# Interface mutations in a minibinder against a MoaD/ThiS family protein

## The starting interface

The starting design was an 87-residue minibinder that laid helices 3 and 4, and the loop between them, against a bacterial MoaD/ThiS family protein. Every statement about binding came from a prediction, and the structures too were computed rather than measured.

Target sequence: MKVTVHLHTILQRQTPEGPQRQLEVMLLSGSTLADLIEDLGIEMPLEGMLLVVNGRTAPTDHILKEDDQVHLMPAISGG

Starting design: SMLLRLLREIRRAIEAGDRKRFRRNLKRHLKLLVRVASPAMKDYAREVADDFVELVDGIPEEKIHPNFRYGILNFVTALYEKVMAHQ

The binder's Phe52, Leu55, Phe68 and Phe75 covered a largely hydrophobic surface formed by target strand residues Leu50, Val52, His71 and Met73 and loop residue Ile76. Binder His65 and Asn67 hydrogen-bonded to the target's Gly55–Thr57 loop, while binder Asp51 and Glu54 paired with target His8 and Arg21. Each trial was compared with the parent sequence, the best design up to that point.

## The binder loop and its flanking helices

Trial 1 put tryptophan in place of His65, which bonded to target Gly55 and Arg56, and tyrosine in place of Phe75, which lay against target Leu50, Met73 and Ile76. The variant was predicted to bind far less avidly than the parent sequence. It could not be placed reliably on the target, so contacts offered no explanation and neither mutation could be singled out.

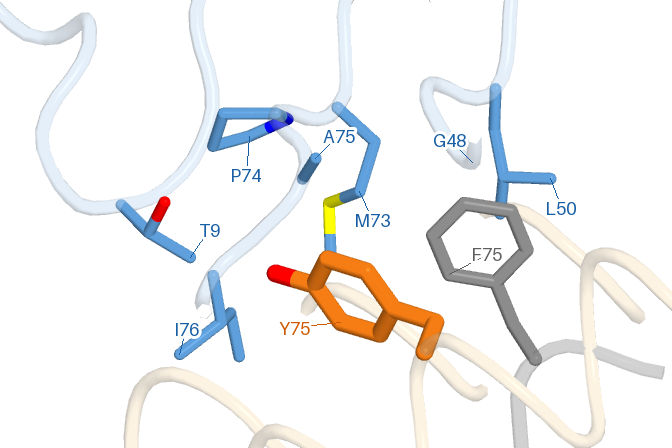
Tyrosine (new, orange) in place of Phe75 (old, gray), with target residues including Leu50, Met73, Pro74 and Ile76 in blue. The close-ups each come from a single predicted structure, whose polar contacts are dashed; some don't hold up in repeat predictions, and the text doesn't count them.

Trial 2 put glutamine in place of Glu54, the salt-bridge partner of target Arg21, and serine in place of His65, beside target Arg56. Introducing the pair gave a steep decline in predicted binding. No dependable pose emerged, although losing a charge and shortening the loop side chain could each have weakened a polar anchor.

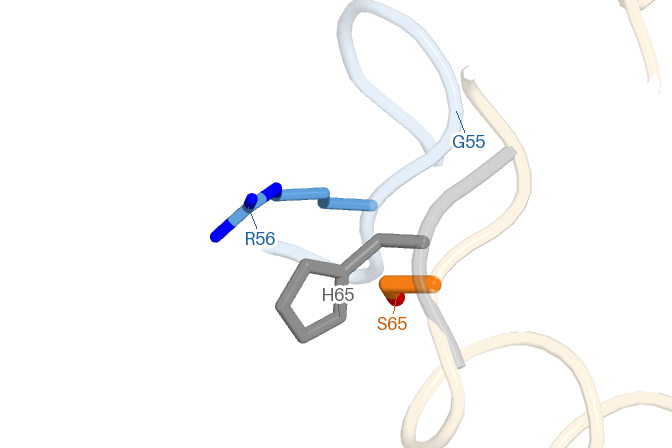
Serine in place of His65, beside target Gly55 and Arg56.

Trial 3 altered helix 4, with aspartate in place of Asn67, which hydrogen-bonded to target Thr57, and serine in place of Lys82, which rested on target Ile76. All told, the variant was expected to bind more weakly. Its placement was uncertain, but aspartate lacks asparagine's hydrogen-bond donor and serine lacks lysine's reach, and either might have mattered.

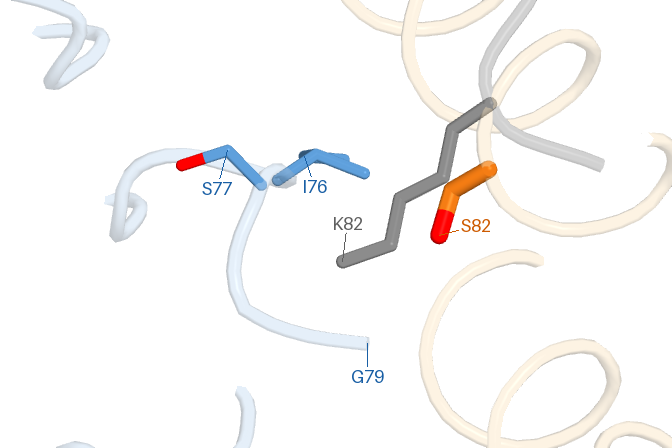
Serine in place of Lys82, near target Ile76, Ser77 and Gly79.

Trial 4 put phenylalanine in place of Leu55, a helix 3 residue lying against target His8 and His71. This variant was predicted to bind far less avidly than the parent sequence. Its contacts could not be resolved, but the rigid ring was plausibly too bulky for the space leucine filled.

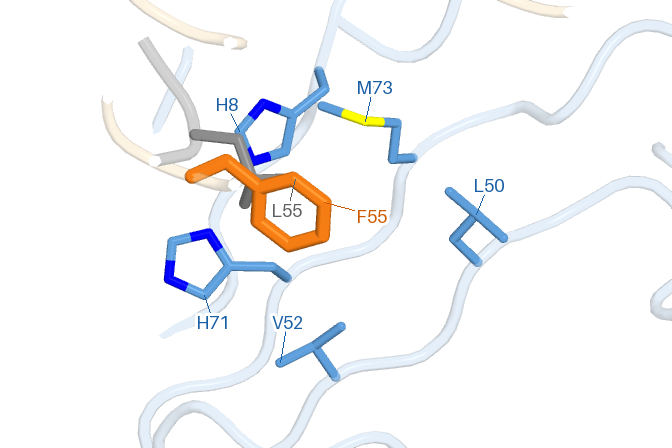
Phenylalanine in place of Leu55, among target His8, Leu50, Val52, His71 and Met73.

Trial 5 combined phenylalanine in place of Leu55, by the same histidines, with glutamate in place of Lys82, by target Ile76. The result was a large decline in predicted binding, with no trustworthy pose. Given trial 4, the phenylalanine alone could have accounted for it.

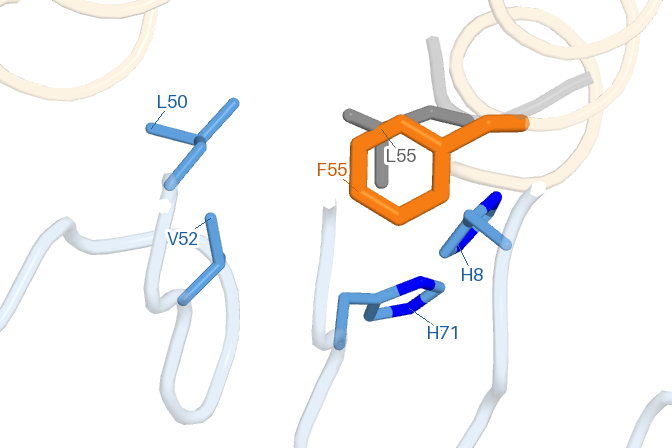
Phenylalanine in place of Leu55, overlaid on the earlier design's pose, with target His8, Leu50, Val52 and His71.

Trial 6 put methionine in place of Asn67, which bonded to both the backbone and side chain of target Thr57. Overall, the variant was modelled as binding much more weakly, and the starting design remained the parent sequence. The pose was unresolved, but methionine cannot reproduce an amide's hydrogen bonds, which suggested that they were important.

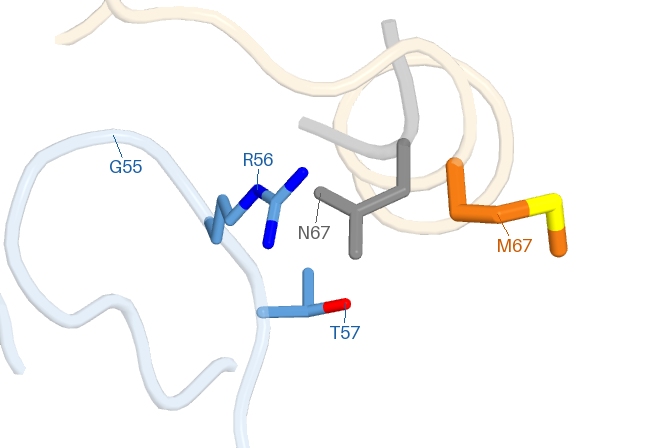
Methionine in place of Asn67, beside target Gly55, Arg56 and Thr57.

## The surface around target Met73

Trial 7 put isoleucine in place of Val48, which grazed target Met73 and Ile76, and tyrosine in place of Phe75, which covered target Gly48 to Leu50, Met73, Ala75 and Ile76. The variant was predicted to bind more avidly and became the parent sequence. Tyr75 stayed against target Leu50, Met73 and Ile76 and added a hydrogen bond to the backbone of target Pro74. Ile48 only brushed target Thr9, which binder Glu47 now contacted. A hydroxyl reaching the backbone beside a hydrophobic patch was a plausible benefit, although neither mutation was isolated and the same tyrosine had accompanied a loss in trial 1.

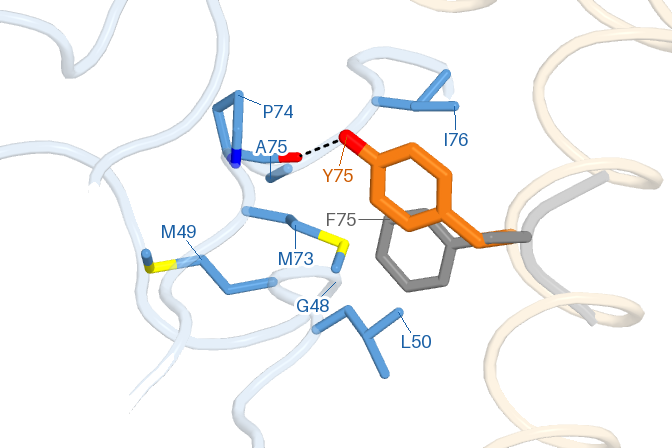
Tyrosine in place of Phe75, among target Leu50, Met73, Pro74 and Ile76.

Trial 8 put valine in place of Phe52, which leaned on target Met73 from helix 3. Introducing it gave an improvement in predicted binding, and it was carried forward. The valine scarcely reached Met73, and binder Asp51 moved its hydrogen bond from target His8 to Thr9. Binder Glu54 gained contact with that histidine as Leu55 lost it. Removing the ring may have let the helix settle more comfortably.

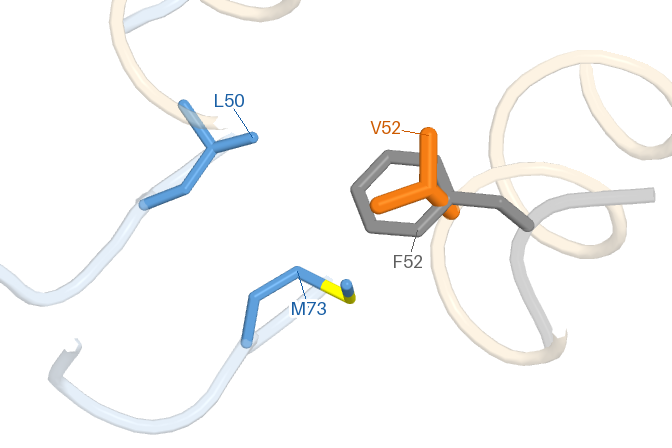
Valine in place of Phe52, near target Leu50 and Met73.

## Contacts along helices 3 and 4

Trial 9 put histidine in place of Asn67, still bonded to target Thr57, and tryptophan in place of Phe68, which touched target Val52. All told, the variant was expected to bind far more weakly. His67 lost the hydrogen bonds, and Trp68 lay against target Gly55 and Arg56 instead of Val52. Either the lost bonds or the displaced ring could have been responsible.

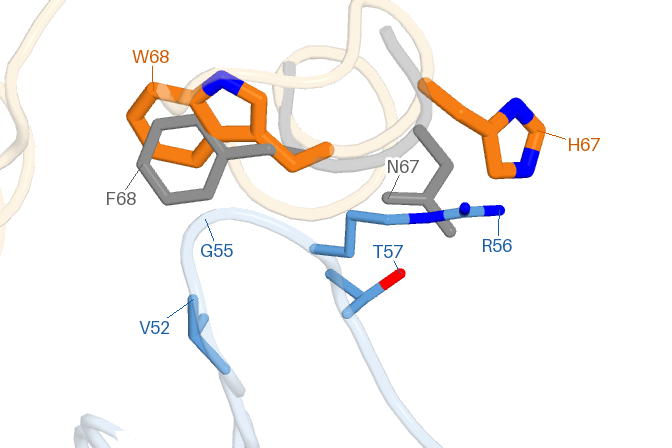
Histidine in place of Asn67 and tryptophan in place of Phe68, with target Val52, Gly55, Arg56 and Thr57.

Trial 10 put proline in place of Glu54, which met target His8 and Arg21, and alanine in place of Ile72, in marginal contact with target Leu50. The variant was predicted to bind much less avidly than the parent sequence. The salt bridge disappeared, while Ala72 remained marginal. Proline probably also strained helix 3, although a cost from the alanine could not be excluded.

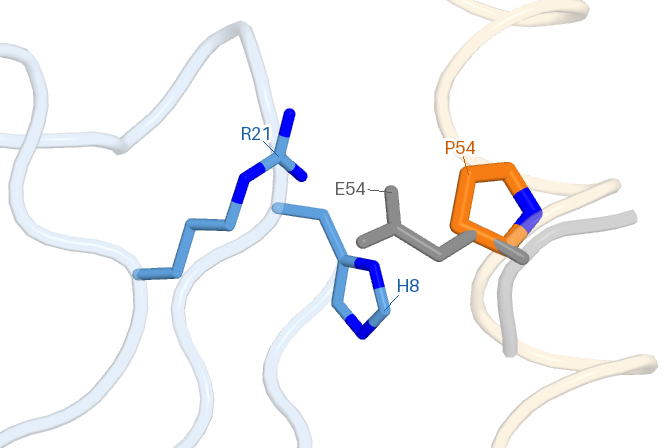
Proline in place of Glu54, near target His8 and Arg21.

Trial 11 put phenylalanine in place of Leu79 and glutamate in place of Lys82, where both original residues rested on target Ile76. Introducing them gave no appreciable shift in predicted binding, and the parent sequence was retained. Both new side chains still met Ile76, suggesting that contact mattered more here than the sign of the charge.

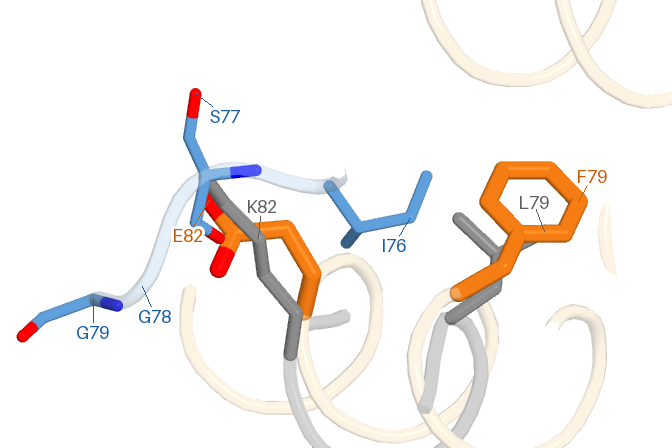
Phenylalanine in place of Leu79 and glutamate in place of Lys82, along target Ile76 to Gly79.

Trial 12 put methionine in place of Asp51, which touched target His8 and Met73 and bonded to Thr9, and tyrosine in place of Asn67, the partner of target Thr57. On balance, the variant was modelled as binding more weakly. Met51 lost the hydrogen bond but reached target Ile10 and Pro74, while Tyr67 made no lasting contact. The added nonpolar packing apparently did not make up for the lost polar bonds.

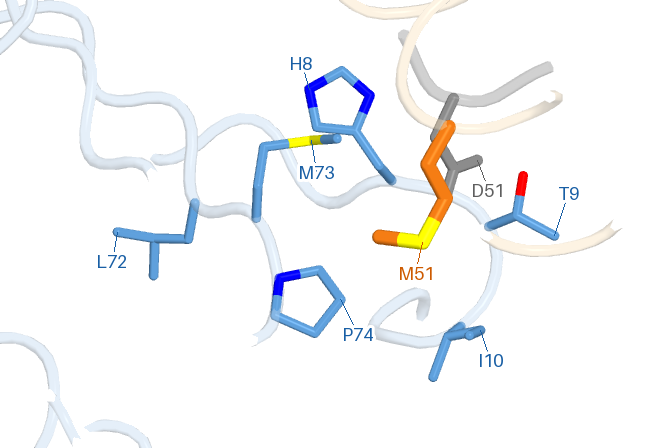
Methionine in place of Asp51, among target His8, Thr9, Ile10, Met73 and Pro74.

Trial 13 put glutamine in place of Leu55, which now sat against target His71 and Met73. This variant was predicted to bind less avidly than the parent sequence. Gln55 kept only His71, and binder Glu47 lost target Thr9. A polar amide probably suited this partly hydrophobic site less well than leucine.

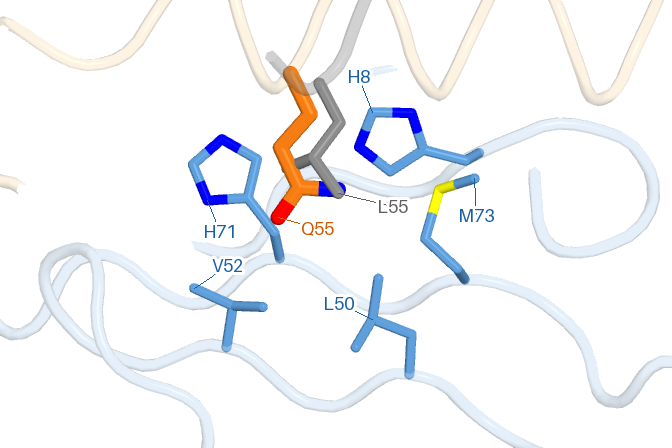
Glutamine in place of Leu55, among target His8, Leu50, Val52, His71 and Met73.

Trial 14 put phenylalanine in place of Tyr44, which skimmed target Ala75 and Ile76, and valine in place of Ile59, a loop residue against target Gly55 and His71. The result was a decline in predicted binding. Phe44 had no persistent contact, and Val59 lost Gly55, which binder Phe68 picked up. The shorter loop side chain or the missing hydroxyl may have been the cause.

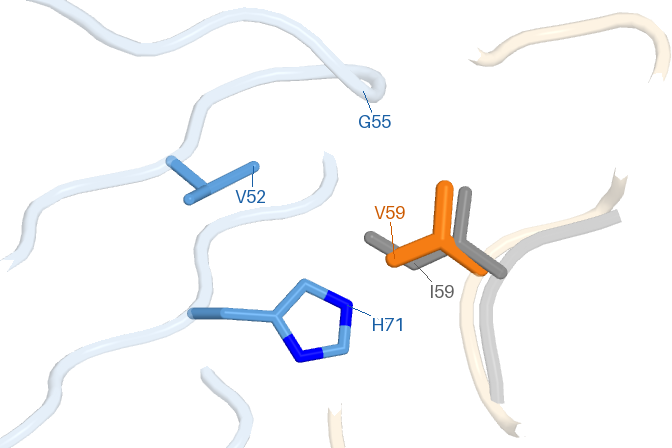
Valine in place of Ile59, near target Val52, Gly55 and His71.

Trial 15 put tyrosine in place of Leu79, a helix 4 neighbor of target Ile76. All told, the variant was expected to bind more weakly. Tyr79 hardly reached Ile76, although binder Ile48 gained that contact. Since phenylalanine had been tolerated in the trial 11 pair, the hydroxyl was a likelier problem than the ring.

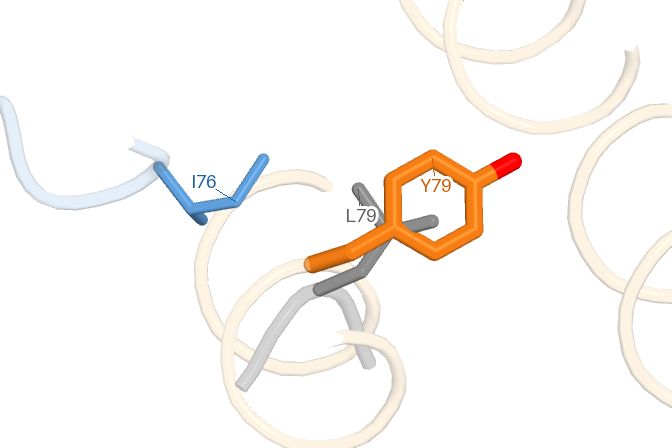
Tyrosine in place of Leu79, beside target Ile76.

## The loop around target Gly55

Trial 16 put leucine in place of Tyr44, at the fringe of target Ala75 and Ile76, and glutamate in place of His65, which lay on target Arg56 and shared a backbone hydrogen bond with Gly55. The variant was predicted to bind far less avidly than the parent sequence. Glu65 preserved both interactions and Leu44 lost only faint ones, so the contacts did not explain so large a drop.

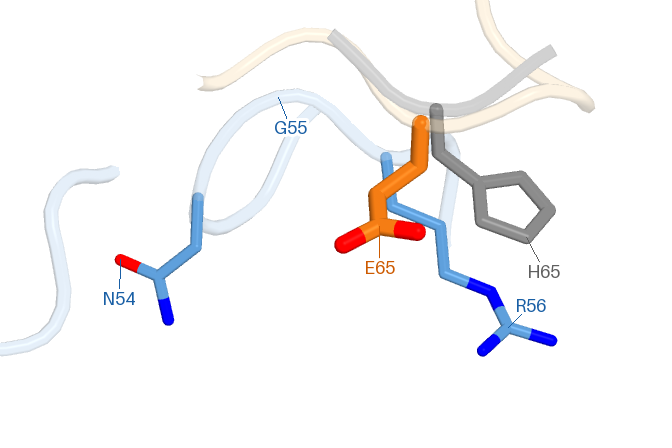
Glutamate in place of His65, beside target Asn54, Gly55 and Arg56.

Trial 17 put leucine in place of Phe68, which touched target Val52, and alanine in place of Glu81, which had no consistent target contact. Introducing them gave an improvement in predicted binding, and both were kept. Leu68 met target Val52 and Gly55, while Ala81 stayed off the interface. Leucine may have fitted better where strand meets loop, but alanine could also have helped by stabilizing helix 4.

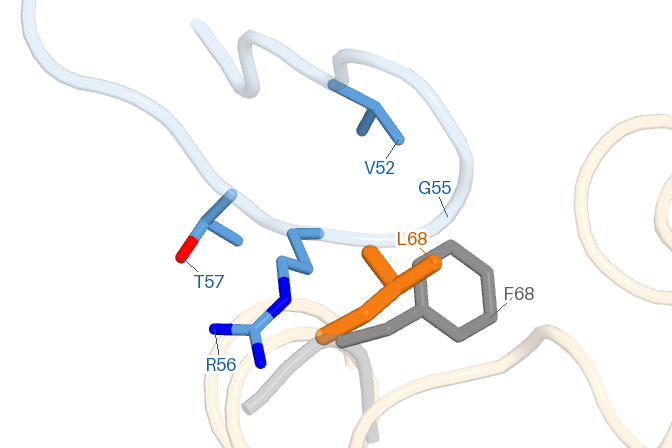
Leucine in place of Phe68, with target Val52, Gly55, Arg56 and Thr57.

## The interface as a whole

The trial 17 variant was the best overall, differing from the start by Ile48, Val52, Leu68, Tyr75 and Ala81. It was predicted to bind far better than the starting design, and its confidently modelled interface included a further salt bridge, between binder Glu47 and target Arg13.

Final design: SMLLRLLREIRRAIEAGDRKRFRRNLKRHLKLLVRVASPAMKDYAREIADDVVELVDGIPEEKIHPNLRYGILNYVTALYAKVMAHQ

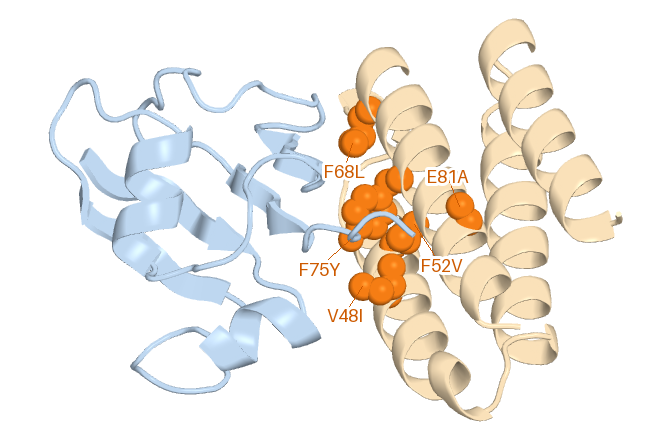
The final complex, with the target pale blue, the binder pale orange and side chains that differ from the start as orange spheres.

The predictions favored moderately sized aliphatic side chains over the target's strands: binder Val52 and Leu55 near target Met73, binder Ile59 against target His71, and binder Leu68 against target Val52. An aromatic ring suited binder position 75, where tyrosine, introduced together with Ile48, combined broad packing with a bond to the target's Pro74 backbone. Binder positions 79 and 82 tolerated a pair of replacements that stayed against target Ile76.

Around this core, the predictions favored specific polar partners. The clearest was binder Asn67 at target Thr57, since every variant that replaced it fared worse. Binder His65 at target Gly55 and Arg56, binder Glu54 at target Arg21, and binder Asp51 and Tyr44 also appeared worth keeping, although they were only mutated in pairs. Single mutations argued against phenylalanine or glutamine at binder position 55, methionine at 67 and tyrosine at 79, and paired ones cast doubt on proline in helix 3 and tryptophan at 65 or 68.